The target is a nucleotidyltransferase from Pseudomonadota.

Target sequence: MAQQERFLLALQHFDKALARLHEVLAEPTETAIVRDALIQRFEFTFEAAWKAAYRWLRARGNDVDEEAAAVIPEAFARRLIADEKGWGDMRRFRNKTSHTYDEALAMQVAAFVRQDSVRLFEALLATLRERSA

Starting nanobody, numbered sequentially: QVQLVESGGGSAQPGGSLRLSCAVSGSISNIRLVGWFRQAPGKQRELVARILTVDGYTNYADSVKGRFTISRDNGWNTVYLQSNSLKPEDSAVYYCNVIAYSRELGTVNFYWGQGTQVTVSS

Co-folded model of the target and the binder:
């Protein structure tokens, strides 16, 4: 039973989600369709990322609630992430995109994903891999 | 930093084949994707083929499906594009592209090669 097995599966899902986000980032021109795909893959990757952190914490006996707002501060406290503000900003953008959508918000989120989100995801993935034993 | 050196371009007859190579070197780990793009005169650069390091998933432009194959060696030191059944419309400069994460610098970087010309006679 296998909190560790659940963690390794979640890590794999996060790894794949992040790879799919990179596919859209590699598109040479940001059309509206590319931007919509970018936001969708950001949302999926954000969910996969904090859930992988959640499973890491659970595998180590941490009783954190399974929600991003609870996991992010605990991941920062356990040094899984270094930029708690950046992760908080990601959560706020994720929440905004699930409620309403307009072009101005979409452009703002896409810029944030390109500048910040991807490196924040990569840093977490690298840290989780280093600590996956 | 990552250095990309393309080779294998040149001239071909319609129906011919070329194998493009991209040598990937430098102090790099955590390559996320490798891809081939092409640009013909007066056109935008377009995706030809892409492979993900996480699981080997490949994606191809519709215009090359069934004719082109992306592959790599085990260490991701060289990535290939086997280009079969070439058409005049395949004439373009072909570019290798790598996306990688530097754990040391905390950055995600996009690398492009210099390009290699493929010319298919009409």
């Amino acid at each position: 039973m296998a909190q560790q097995e659940r963690f390794l599966l979640a890590l794999q899902h996060f790894d794949k989600a992040l790879a799919r986000l990179h596919e859209v980032l590699a598109e040479p021109t940001e059309t509206a369709i590319v931007r919509d795909a970018l936001i969708q893959r950001f949302e999926f990757t954000f969910e996969a990322a904090w859930k992988a952190a959640y499973r890491w914490l659970r595998a180590r006996g941490n009783d954190v609630d399974e929600e991003a707002a609870a996991v992010i501060p605990e991941a920062f406290a356990r040094r899984l992430i270094a930029d708690e503000k950046g992760w908080g900003d990601m959560r706020r953008f994720r929440n905004k995109t699930s409620h309403t959508y307009d072009e101005a918000l979409a452009m703002q989120v896409a810029a944030f994903v390109r500048q910040d989100s991807v490196r924040l995801f990569e840093a977490l993935l690298a840290t989780l891999r280093e600590r996956s034993a | 930093q990552v250095q990309l050196v393309e080779s294998g371009g040149g001239s071909a007859q319609p129906g011919g084949s070329l194998r493009l190579s991209c040598a990937v070197s430098g102090s790099i780990s955590n390559i996320r994707l490798v891809g081939w793009f092409r640009q013909a005169p007066g056109k935008q650069r377009e995706l030809v083929a892409r492979i993900l390091t996480v699981d080997g998933y490949t994606n191809y432009a519709d215009s090359v499906k069934g004719r082109f194959t992306i592959s790599r060696d085990n260490g991701w030191n060289t990535v290939y594009l086997q280009s079969n059944s070439l058409k005049p419309e395949d004439s373009a400069v072909y570019y290798c592209n790598v996306i990688a994460y530097s754990r040391e610098l905390g950055t995600v970087n996009f690398y492009w090669g210099q390009g290699t010309q493929v010319t298919v006679s009409s």

All structures and binding effects here are computed from models, not measured.

Binder R32 forms salt bridges with target D15 and E122, and binder L52 rests on target A19 and R20. Good or bad for predicted binding: R32K with L52T?

Result: Bad, by a wide margin. No reliable pose emerges to explain the loss, and the starting design remains the parent.

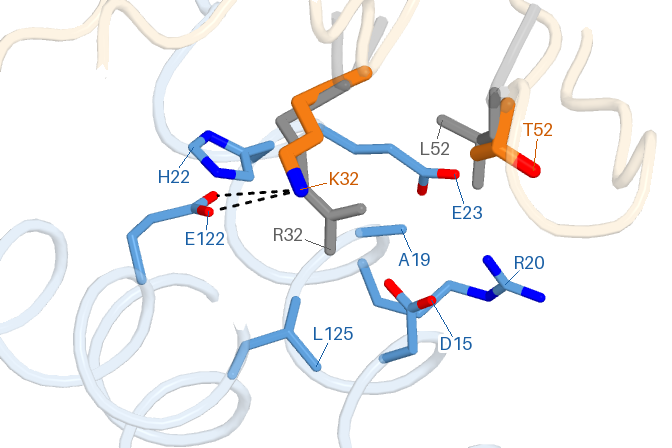
R32K and L52T near target D15, A19, R20 and E122, with old side chains gray, new ones orange and target residues blue. Throughout, dashed lines are the polar contacts of just the one model drawn; the text follows the consensus of the predictions, so the two can differ.

Binder Y101 touches target E122, while binder E104 has no steady partner. Is the Y101F/E104R mutant predicted to bind more tightly than the parent?

Result: No, less tightly. F101 adds contact with target R119, and R104 stays unengaged, so the contacts do not explain the decline.

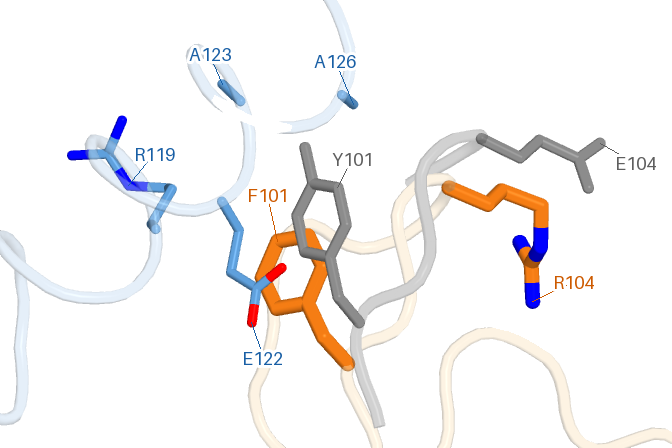
Y101F and E104R with target R119, E122 and A126.

Binder R50 pairs with target E27, while binder I99, Y101 and F110 together cover target H22, L25, A26 and E122. Does R50F/I99Y/Y101F/F110W retain, exceed or fall short of the parent's predicted binding?

Result: It falls far short, with no dependable pose. The missing charge or the bulkier rings may be responsible.

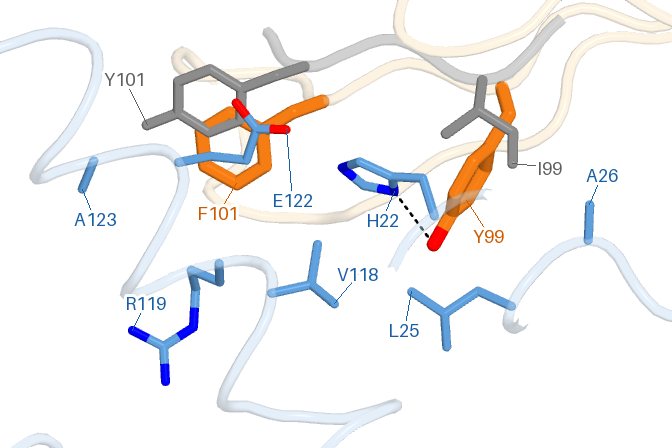
Y101F and I99Y with target H22, L25, A26 and E122.

Binder R32 bridges target D15 and E122, and binder L33 lies against target H22 and E23. Binder D55 pairs with target R20, and binder G106 grazes target R119. Is a colleague right to expect poorer binding from R32M/L33I/D55Q/G106I?

Result: Yes, predicted binding is far poorer. The mutant cannot be placed with confidence, perhaps because it gives up charges that complement the target.

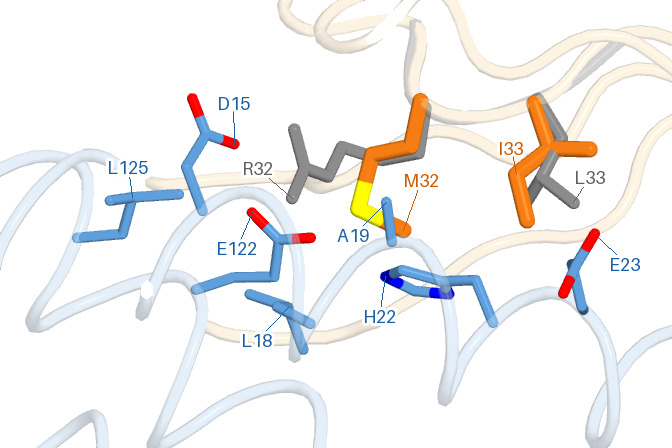
R32M and L33I overlaid on the parent's pose, near target D15, H22, E23 and E122.

Binder V54 sits against target D15, K16 and A19, and binder V108 against target H22 and V118. Claim: V54H/V108H is a better predicted binder than the parent. Agree or disagree?

Result: Disagree; it fares far worse. Its placement is uncertain, but larger, polar histidines may fit poorly where compact valines sit.

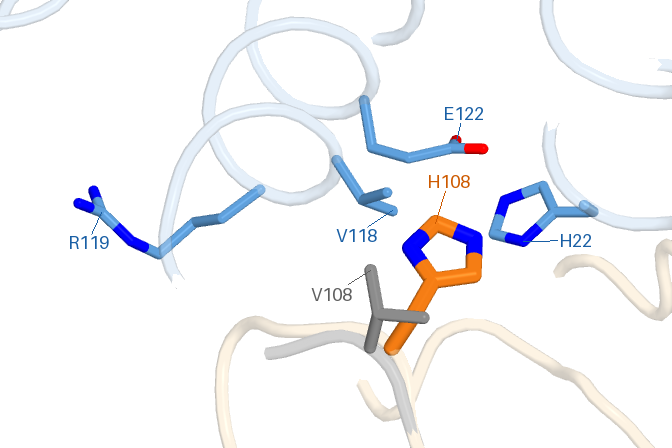
V108H with target H22, V118, R119 and E122.

Binder R32 pairs with target D15 and E122, and binder I99 touches target H22 and A26. Binder Y101 meets target E122, and binder G106 skims target R119. Good or bad for predicted binding: R32K/I99H/Y101F/G106E?

Result: Good, and this mutant becomes the parent. H99 hydrogen-bonds to target H22, and F101 spreads over target H22, V118, R119 and E122. K32 keeps the bridge to target E122, E106 leans on target R119, and binder N30 gains a hydrogen bond to target E122. A closer fit around target H22 may outweigh the lost bridges to target D15 and E27, though no single substitution can be credited.

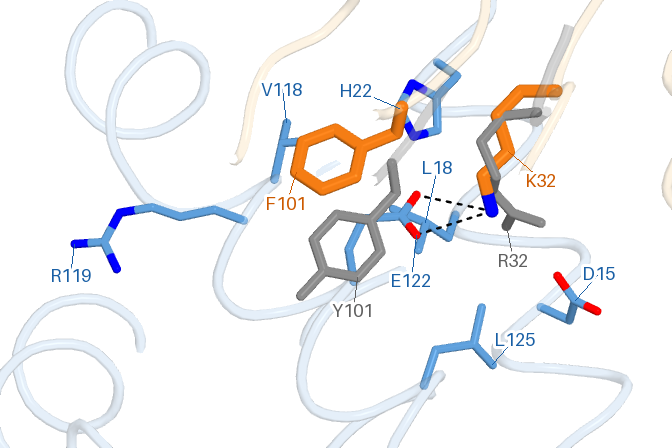
R32K and Y101F with target H22, V118, R119 and E122.

Binder L52 contacts target A19 and R20, and binder Y57 lies along the same arginine. Is L52T/Y57R predicted to bind more tightly than the new parent?

Result: No, about as tightly, so the parent stays. The pose shifts, and target E23 gains a hydrogen bond from T52 and a salt bridge from R57. These gains may be offset by R57 approaching the positive target R20 and R41, and by binder N30 and N59 losing hydrogen bonds.

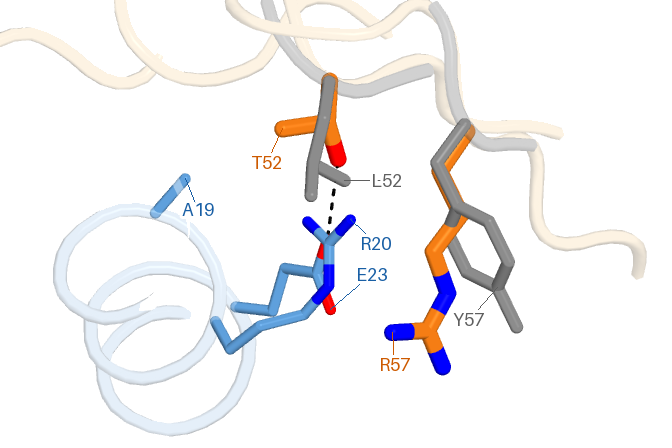
L52T and Y57R with target A19, R20 and E23.

Binder K32 pairs with target E122, binder L33 touches target E23, and binder R103 and F110 rest on target A126 and A26, respectively. Does K32S/L33S/R103K/F110L retain, exceed or fall short of the parent's predicted binding?

Result: It falls far short, and no trustworthy pose appears. Every side chain shrinks, which may leave too little to reach the target.

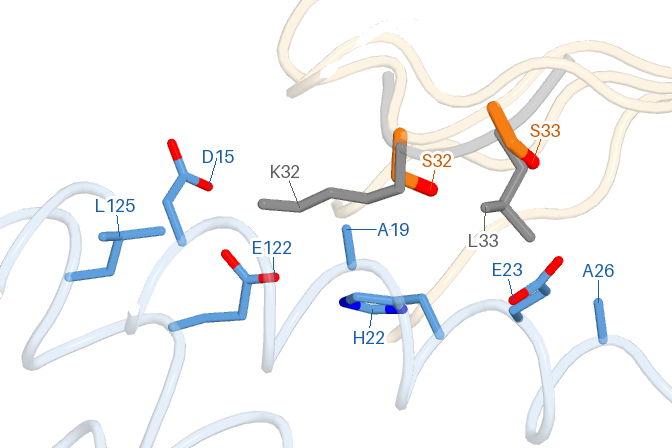
K32S and L33S overlaid on the parent's pose, near target H22, E23 and E122.

Binder L33 lies against target E23, and binder Y57 against target R20. A colleague expects L33N/Y57R to bind more poorly than the parent. Is that so?

Result: Yes, computed binding is much weaker. N33 only brushes target H22, E23 and A26, while R57 sits near the like charge of target R20. Loose packing together with uncompensated repulsion could explain the drop, even though binder R50 regains its bridge to target E27.

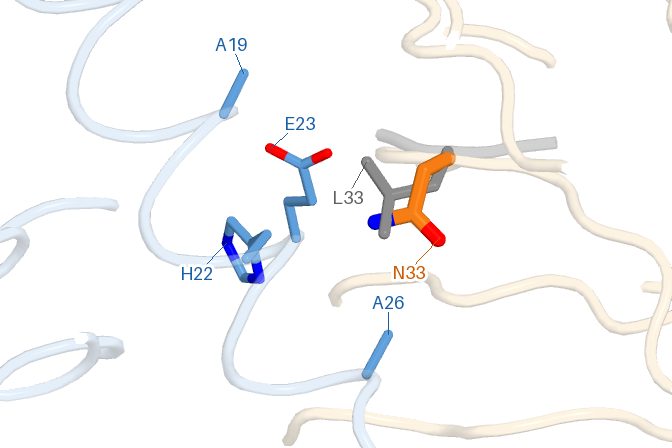
L33N with target H22, E23 and A26.

Binder K32 and F101 both engage target H22 and E122, while binder L33 and D55 touch target E23 and K16, respectively. Claim: K32L/L33D/D55T/F101Q improves predicted binding. Agree or disagree?

Result: Disagree; it is far worse, with no settled pose. Plausible causes include losing the lysine's charge, losing the aromatic ring and placing an acid beside target E23.

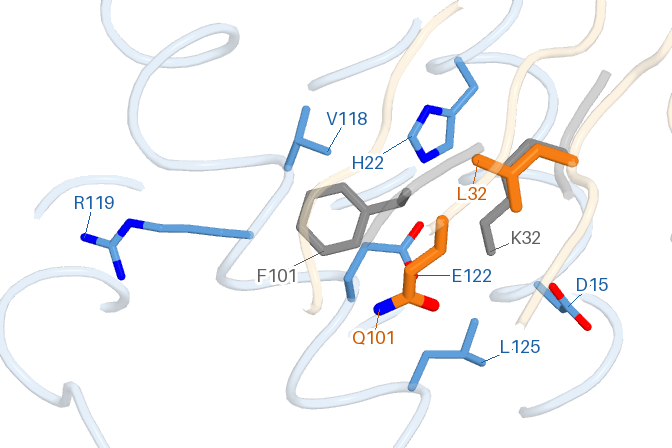
K32L and F101Q overlaid on the parent's pose, near target H22, V118, R119 and E122.

Binder H99 hydrogen-bonds to target H22, and binder F101 covers target H22, V118, R119 and E122. Good or bad for predicted binding: H99V with F101I?

Result: Very bad. The nanobody moves to another patch, with V99 on target F93 and Q108, and I101 on target D89 and F93. This suggests that the pair of branched aliphatic side chains holds the original site poorly.

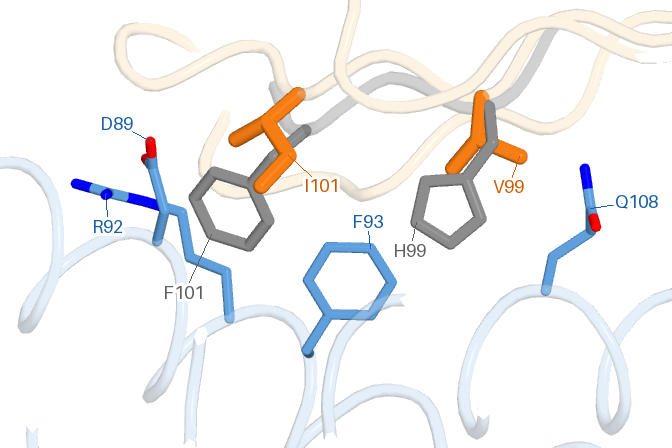
F101I and H99V near target D89, F93 and Q108, with the parent overlaid on the new pose.

Binder K32 touches target H22 and pairs with target E122, while binder D55 contacts target K16. Is K32H/D55Y expected to bind more tightly than the parent?

Result: No, far less tightly, and its position is unresolved. A shorter, mostly neutral histidine probably cannot sustain the salt bridge, although the tyrosine may also interfere.

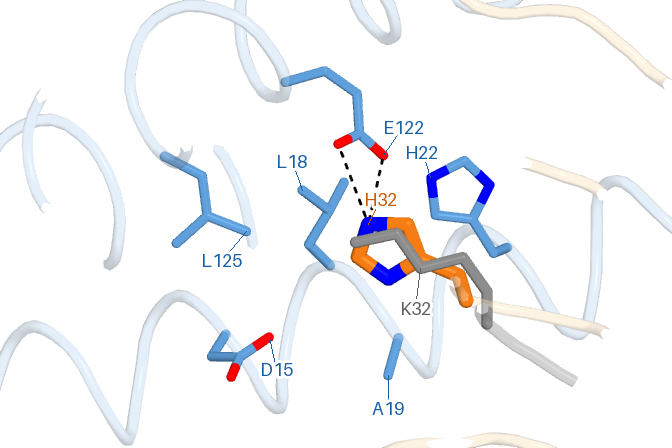
K32H with target D15, H22 and E122.

Binder L52 rests on target A19 and R20, and binder R103 on target A126. Does L52F/R103Y retain, exceed or fall short of the parent's predicted binding?

Result: It roughly retains it and is not carried forward. F52 extends to target E23, Y103 hydrogen-bonds to target E122, and binder R50 and D55 gain salt bridges. The contacts do not explain why these additions bring no clear benefit.

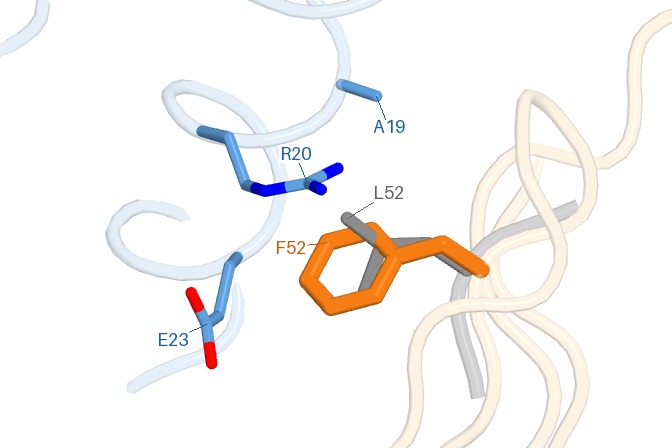
L52F with target A19, R20 and E23.

Binder L33 touches target E23, and binder F110 touches target A26. Is a colleague right to expect poorer binding from L33N/F110N?

Result: No, it is predicted to bind more strongly and becomes the parent. N33 hydrogen-bonds to the backbone of target H22, while N110 only grazes target L25 and A26. Binder F37 and R50 regain target P28 and E27, respectively, though binder N30 loses its hydrogen bond. Since L33N fares badly alongside Y57R, where the backbone bond is absent, its value seems to depend on the accompanying substitutions.

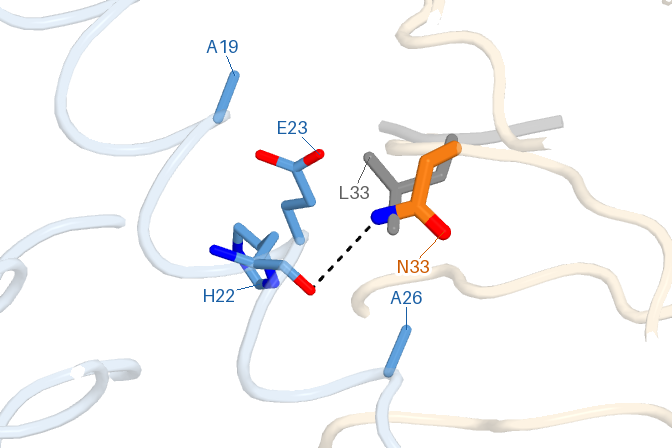
L33N with target A19, H22, E23 and A26.

Binder K32 and R50 pair with target E122 and E27, respectively. Binder N33 bonds to the backbone of target H22, and binder D55 just reaches target K16. Claim: K32S/N33Q/R50F/D55Y is a better predicted binder than the parent. Agree or disagree?

Result: Disagree; it is much worse and yields no credible pose. Removing positive charges that face target acids is a likely cost, and the longer glutamine may miss the backbone.

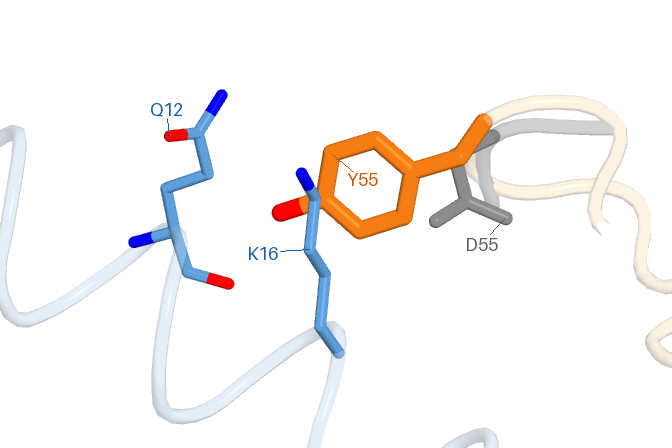
D55Y overlaid on the parent's pose, near target Q12 and K16.

Binder L52 now lies against target E23, and binder Y57 still rests on target R20. Good or bad for predicted binding: L52T/Y57R in this parent?

Result: Good, and both substitutions are kept. T52 hydrogen-bonds to target E23. R57 sits near target R20, but binder D55 now forms a salt bridge with that residue, possibly easing the repulsion. Binder R50 also bonds to the backbone of target E23, and binder R45 reaches target P28. The same pair is neutral without L33N/F110N, so those substitutions apparently set up the gain.

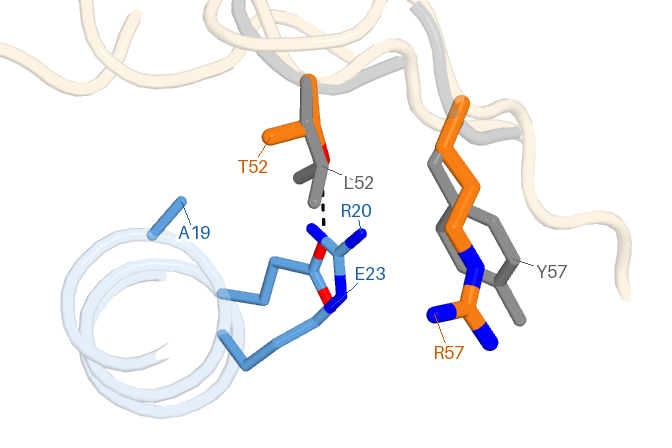
L52T and Y57R beside target A19, R20 and E23.

This last mutant is the best overall and is predicted to bind far better than the starting nanobody. It carries R32K, L33N, L52T, Y57R, I99H, Y101F, G106E and F110N.

Final sequence: QVQLVESGGGSAQPGGSLRLSCAVSGSISNIKNVGWFRQAPGKQRELVARITTVDGRTNYADSVKGRFTISRDNGWNTVYLQSNSLKPEDSAVYYCNVHAFSRELETVNNYWGQGTQVTVSS

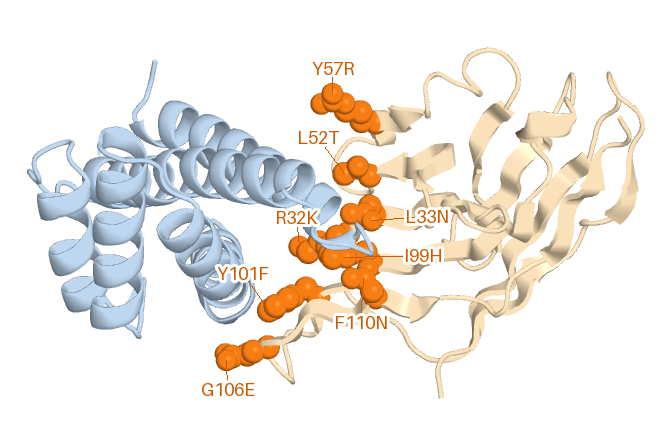
The final complex, with the target pale blue, the binder pale orange and the changed side chains as orange spheres.

The predictions favor a binder that surrounds target H22, with histidine at binder position 99 for a hydrogen bond, phenylalanine at 101 for broad packing and asparagine at 33 to reach the backbone. That asparagine helps in company with binder N110, which in the final model bonds to the backbone of target L25.

Around this core, they favor complementary polar groups: binder K32 for target E122, binder R50 for target E27, binder T52 for target E23 and binder D55 for target R20. Compact binder V54 fits against target A19, and the nanobody's framework residues F37, R45 and W112 cover target P28.

Combinations to avoid are those that remove the positive charge at binder position 32 or 50, replace the rings at both 99 and 101 with aliphatic side chains, or put histidines at 54 and 108. All these preferences come from grouped substitutions, and a group that is neutral in one parent can help in another.